Side-chain replacements in a minibinder against a TfoX/Sxy protein

An arginine on one helix of the target met three residues of the starting binder at once: a glutamate, an aspartate and a phenylalanine. It belonged to a site rich in arginine and lysine on a TfoX/Sxy family DNA transformation protein from Mannheimia. The binder was 67 residues long and faced this site with two helices and the loop between them. All structures and binding outcomes here were computed, not measured.

Target sequence: MKTVNEIRQEIAPVFKPVLGEFRIKTYFSYYAIFKHNLMIALYQNGTTYLRISRNDMQSITLHPETYNLSDDKIGLQSKKFYFIPNTILTNTSQFRSLVQSTLDELQSEKQKIDNKRSTQIRTLPNMNLKLERMLKKVGIHSIQDFSETGYISTFIKLIMQGFDATEDLLFKLNGALNHQYIYTFTIQQKKELLQEANEALYASGLRKKFNTAI

Starting binder sequence: SDKGLSKEERLELLEKEMQEDLAEFQEEATFFFFFAEPSKEDEEYFEKELKEIKTLFGEDFKKILNE

Folding the sequences together gives this model.
Amino acid sequence: MKTVNEIRQEIAPVFKPVLGEFRIKTYFSYYAIFKHNLMIALYQNGTTYLRISRNDMQSITLHPETYNLSDDKIGLQSKKFYFIPNTILTNTSQFRSLVQSTLDELQSEKQKIDNKRSTQIRTLPNMNLKLERMLKKVGIHSIQDFSETGYISTFIKLIMQGFDATEDLLFKLNGALNHQYIYTFTIQQKKELLQEANEALYASGLRKKFNTAI
Amino acid sequence: SDKGLSKEERLELLEKEMQEDLAEFQEEATFFFFFAEPSKEDEEYFEKELKEIKTLFGEDFKKILNE
Repeated sequence: MKTVNEIRQEIAPVFKPVLGEFRIKTYFSYYAIFKHNLMIALYQNGTTYLRISRNDMQSITLHPETYNLSDDKIGLQSKKFYFIPNTILTNTSQFRSLVQSTLDELQSEKQKIDNKRSTQIRTLPNMNLKLERMLKKVGIHSIQDFSETGYISTFIKLIMQGFDATEDLLFKLNGALNHQYIYTFTIQQKKELLQEANEALYASGLRKKFNTAI
Repeated sequence: SDKGLSKEERLELLEKEMQEDLAEFQEEATFFFFFAEPSKEDEEYFEKELKEIKTLFGEDFKKILNE
């Protein structure tokens, strides 16, 4: 039975020239190879499986010695990994190109996740999935939409849509756009927000009025 | 806000919304299970998201069923 350190020494001649520093973790019956936090390859019993980018997929599927990994424990995603023969592993220029394409694709996919999250109302302070869906029902789909609408106009739209217009909701909306959790609101902040909401409620012809006394 | 919809139509809409959120969650979870190690921030996001899906949709289903 080999330790992770023994495996690292075993694969370093192949991976060190193309990755520099890399990490190894056990992953099912494999050793998973990481650059930073990105899992690019699986290693088992002298066999290397590399995650193949879309850009390289055609050339790799046409190569006579490659085949995709098929492992029921990992499932359909195992088919993204391909056996890489020694003729490719020892051709450092070719292997580096494959590895870099995989790294670029994985980083791009992570960036897409991060970008999507950066637009999601649910990620703002005080916000959650329920509040995000409420805002969507009044035409506010992103953080940009929310910011452009503002917390007072959003609050009025929600009331007009029939949602329960609590003080808590008002504070959550303001805090979300000002990056402040409501448990840090001062009494003065709350009083000023309630006064502002009352002015907007009156201007909108709505009968609701909040108590602004401390 | 679901005025004009039957009880059955509201349940169907709620299930569709839940399945969309679960599919999005599953797609991101697949990335971190097979292709990347999640950061602490990623783990916190997933924990919050799964809890919210489970709790909020469960509560909304109960509300409609009890009408």

Each round altered the working design, meaning the best binder so far, and was judged against it. Replaced residues belong to the binder, and their contact partners to the target.

Round 1 tried F34M/A36Y. The binder's F34, late in the first helix, rested against target I74 and Q77, while A36 in the loop grazed N37, L38 and M39. Predicted affinity for the target worsened greatly. The variant could not be placed reliably, so its contacts were unknown. Tyrosine may have crowded the loop, but the loss of the phenylalanine ring could also have mattered.

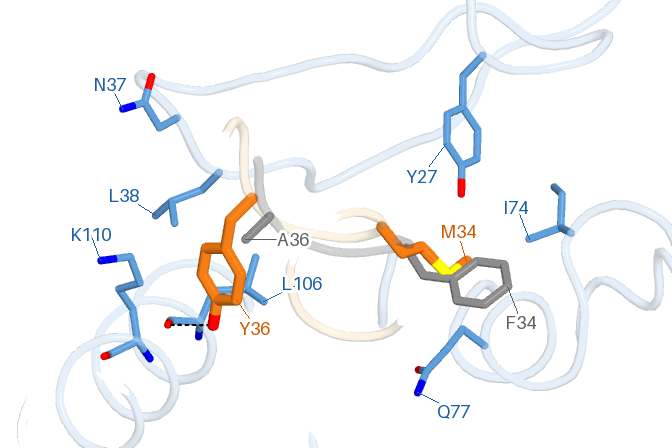
F34M/A36Y with target N37, L38, I74 and Q77, showing old side chains in gray, new ones in orange and target residues in blue. The close-ups each come from a single predicted structure, whose polar contacts are dashed; the description keeps to bonds found in a majority of the models.

Round 2 tried D21Y/L56S. D21, on the first helix, touched L129 and formed a salt bridge with R133; L56, on the second, lay against L129 and K130. The pair greatly strengthened predicted binding and entered the working design. Y21 covered L129 and R133 and hydrogen-bonded to E132 and K136. S56 touched K130 and hydrogen-bonded to R133, while binder E59 and D60 gained salt bridges to K130 and R133, respectively. A long ring with a polar tip and a small serine probably fitted around R133 better, though neither could be credited alone.

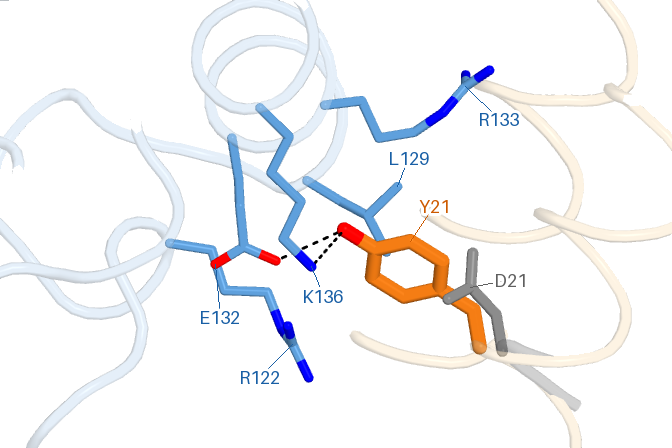
D21Y with target L129, E132, R133 and K136.

Round 3 tried E17V/E59L. E17, on the first helix, leaned on R133 and paired with its charge, and E59, on the second, paired with K130. The variant was predicted to bind worse. Neither new side chain held a lasting contact, suggesting that these basic partners were better served by acids than by hydrocarbon.

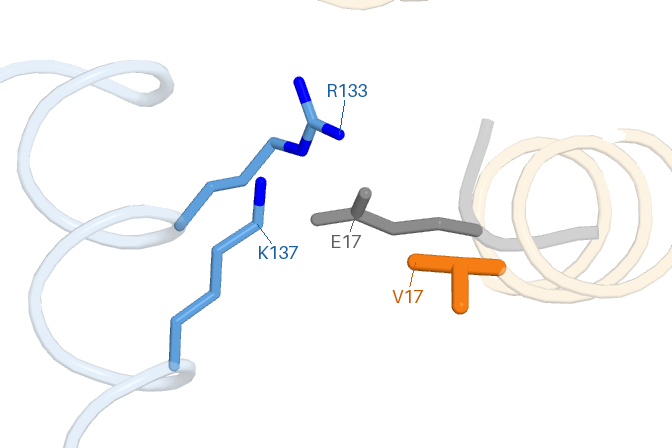
E17V with target R133 and K137.

Round 4 tried F32Y/A36G. F32, on the first helix, lay against K110 and I113, and A36 brushed the target around N37. Modelled affinity was maintained, and the working design stayed as it was. Y32 hydrogen-bonded to K110 and D114 and reached R117, while G36 remained marginal. The new bonds may only have repaid the cost of taking polar groups out of water.

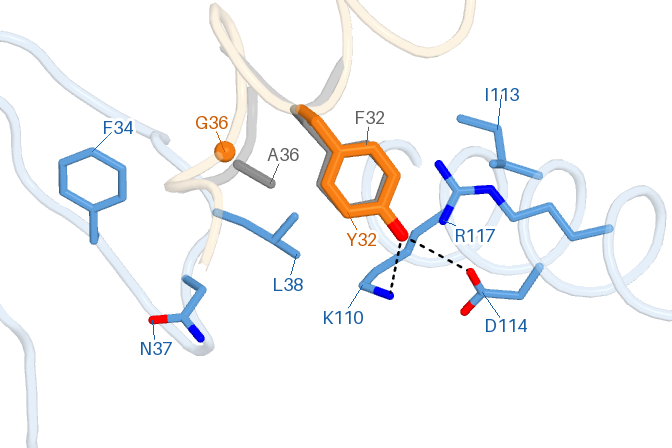
F32Y/A36G with target N37, K110, D114 and R117.

Round 5 tried F31E/F33M in the first helix. F31 rested on E109, K110 and I113, whereas F33 had no stable partner at this stage. The pair weakened computed binding. M33 also found no partner, and E31 lost the ring's contacts while bringing a negative charge near E109. That exchange was the likelier cause: even a basic site has spots that can repel an acid.

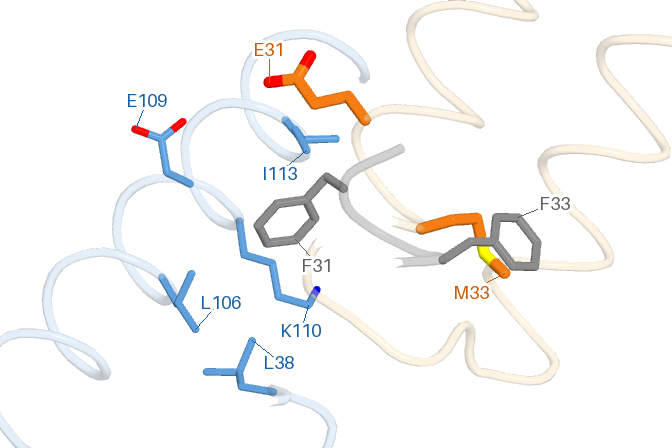
F31E/F33M with target E109, K110 and I113.

Round 6 tried E28Y/F32E in the same helix. E28 touched I113 and formed a salt bridge with R117, beside the contact of F32 with K110 and I113. The variant was expected to bind worse. Y28 spread over I113, K116 and R117 without the salt bridge, and E32 paired with K110 but sat near the acidic D114. The acid and the ring apparently matched the target better in their original order.

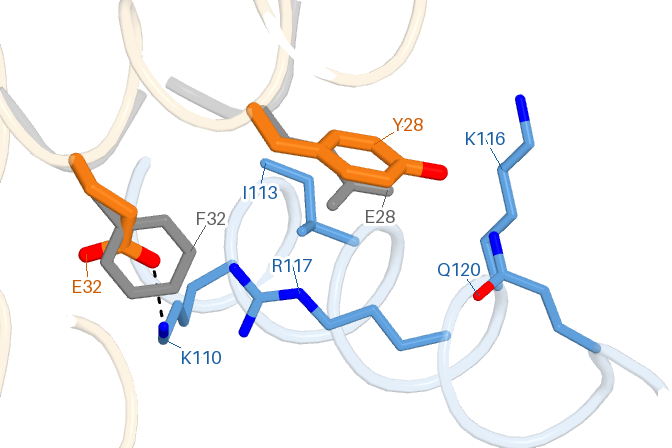
E28Y/F32E with target K110, I113, K116 and R117.

Round 7 tried F31L/F57R. F31 lay on E109, K110 and I113, and F57, on the second helix, lay on R133. Predicted affinity worsened. L31 kept the same partners, but R57 made no persistent contact. An arginine would be an unwelcome neighbour for R133, although the smaller side chain at position 31 may have shared the blame.

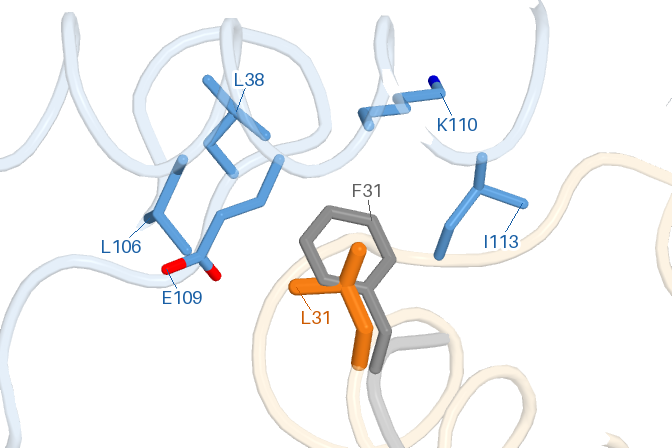
F31L with target L38, E109, K110 and I113.

Round 8 tried S56Y/F57Y. S56 touched K130 and hydrogen-bonded to R133, the residue against which F57 rested. The pair weakened modelled binding. Y56 turned to N128 and K130, giving up the bonds to R133, and binder E59 lost its salt bridge. Y57 kept R133 and added L129, so the bulk at position 56 seemed the more likely problem.

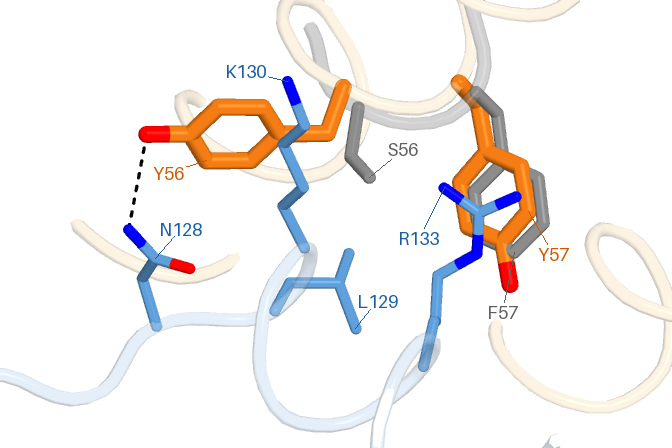
S56Y/F57Y with target N128, L129, K130 and R133.

Round 9 tried S1T at the binder's amino terminus, where the backbone hydrogen-bonded to Q161. The variant was predicted to bind about equally and was not kept. T1 only grazed Q161, suggesting that this bond outside the main site was worth little.

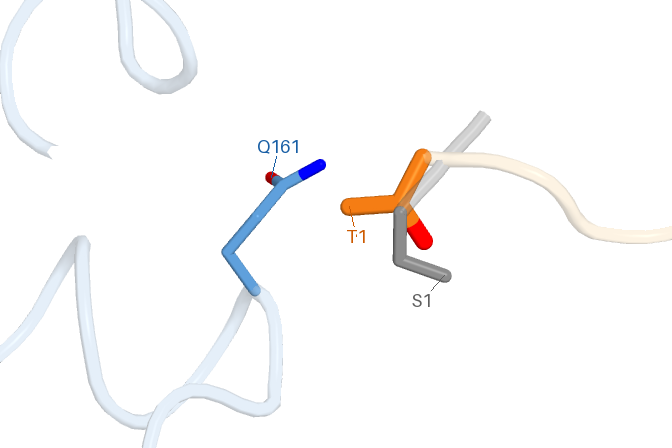
S1T with target Q161.

Round 10 tried Y45Q/I53W in the second helix. Y45 leaned on R117, and I53 just reached L129. Computed affinity was maintained, and neither replacement was kept. Q45 let go of the target and W53 still only skimmed L129, which gained a contact with binder F25 and lost one with binder E52. Small gains and losses may have cancelled.

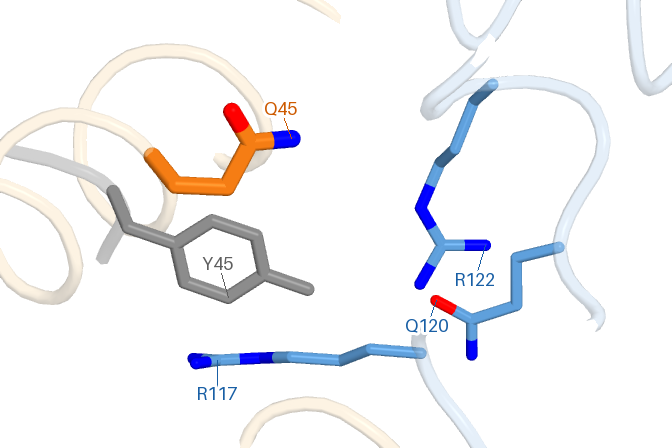
Y45Q with target R117, Q120 and R122.

Round 11 tried E49F. E49, on the second helix, lay along R122 and formed a salt bridge with it. E49F strengthened predicted binding and joined the working design. The ring rested on R122 and L129, and farther away binder F33 engaged Y27 and F28 while binder F34 regained I74. An aromatic face can lie against both arginine and leucine, which plausibly suited this spot better than glutamate did, though the distant contacts may also have helped.

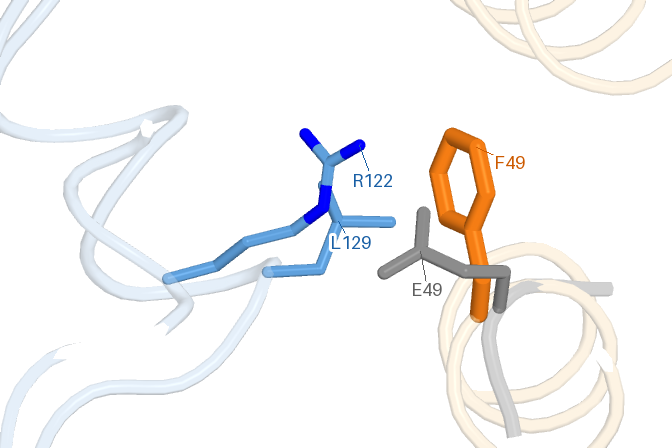
E49F with target R122 and L129.

Round 12 tried F35S/F46L. F35, ending the first helix, shared a backbone hydrogen bond with M39 and contacted R51, Q77, K80, F81 and L106. F46, on the second helix, only brushed R117. Predicted affinity improved, and both replacements were carried forward. S35 kept just the backbone bond, and L46 remained peripheral. Elsewhere, binder E27 paired with K116, the backbone of binder F34 bonded to R51, and binder A36 settled against L38. Shedding bulk may have let this region seat better, but the two replacements were not tested separately.

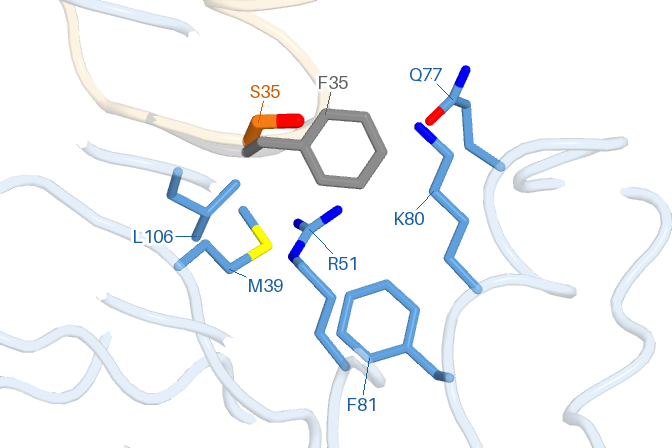
F35S with target M39, R51, Q77, K80, F81 and L106.

Round 13 tried F31L alone, with F31 still resting on E109, K110 and I113. The variant was expected to bind worse. Leucine held K110 and I113 but lost E109, and binder A36 slipped off L38. Being hydrophobic was apparently not enough here, where the broader ring covered more of the target helix.

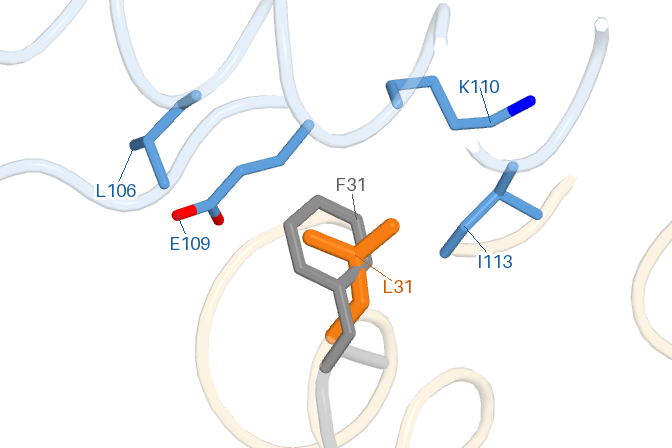
F31L with target L106, E109, K110 and I113.

Round 14 tried S35E, at a serine whose sole contact was the backbone bond to M39. Modelled affinity was maintained, and serine stayed. E35 kept that bond, touched R51 and L106 and formed a salt bridge with K80. It also approached E109, whose like charge may have offset those additions.

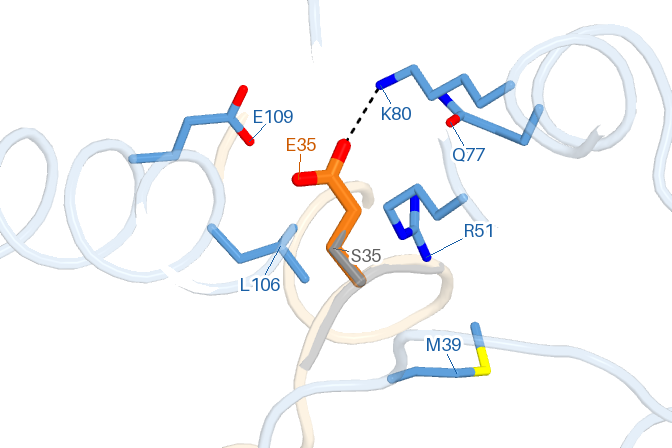
S35E with target M39, R51, K80, L106 and E109.

Round 15 tried F33A/F49D. F33 touched target F28 and bonded through its backbone to Y27, and F49 rested on R122. The pair left predicted binding about unchanged and was not adopted. A33 kept the backbone bond, while D49 formed a salt bridge with R122 as binder E24 lost its own. Unless the two replacements offset each other, the ring at 33 was dispensable and aspartate could stand in at 49. The contacts did not explain why that acid would fare better than glutamate.

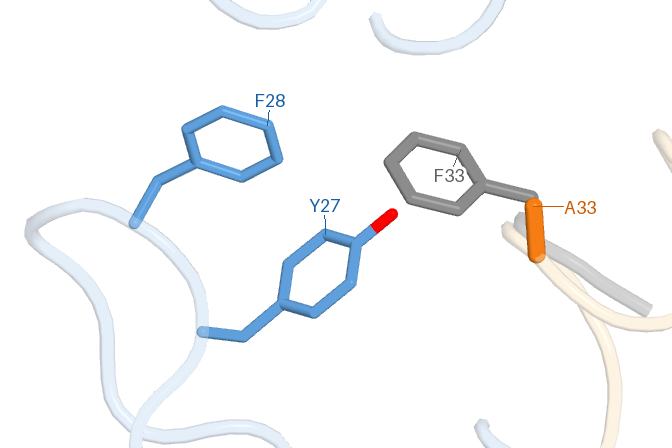
F33A with target Y27 and F28.

Round 16 tried S35A, again at the residue whose backbone bonded to M39. The variant was predicted to bind about equally, and serine was retained. A35 preserved the bond, although binder A36 lost its hold on L38. The serine hydroxyl therefore seemed unimportant.

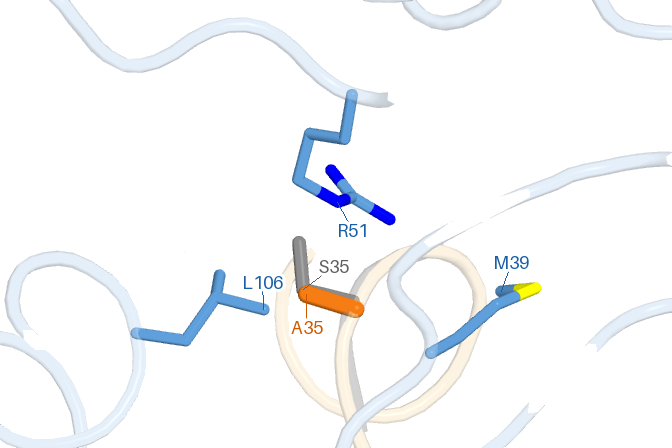
S35A with target M39, R51 and L106.

The best design overall was the working design from round 12, carrying D21Y/F35S/F46L/E49F/L56S. It was predicted to bind far better than the start, with a confidently modelled interface.

Final binder sequence: SDKGLSKEERLELLEKEMQEYLAEFQEEATFFFFSAEPSKEDEEYLEKFLKEIKTSFGEDFKKILNE

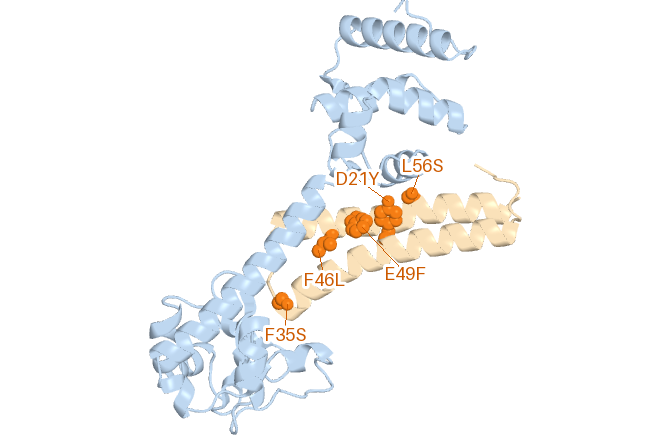
The whole final complex, with the target in pale blue, the binder in pale orange and the side chains that differ from the start as orange spheres.

The predictions favored a binder that surrounded target R133 with mixed chemistry: acids at binder positions 17 and 60, tyrosine at 21, a small serine at 56 and phenylalanine at 57. That picture came from contacts and paired replacements. Single replacements supported phenylalanine over leucine at 31, against target E109, K110 and I113, and phenylalanine over glutamate at 49, against target R122, although aspartate was tolerated there in one pair. The best designs also held an acid at 28 for target R117 and an aromatic ring at 32 for target K110. At 33 and 35, backbone hydrogen bonds seemed to matter more than side chains, with serine, alanine and glutamate about equal at 35.

The predictions disfavored shrinking the ring at 31, along with pairs that put acids at 31 or 32 near target E109 or D114, stripped the acids from 17 and 59, or brought bulk to 56 or positive charge to 57. The largest predicted loss came from combining methionine at binder position 34 with tyrosine at 36, where the first helix turned into the loop beside target N37, L38 and M39.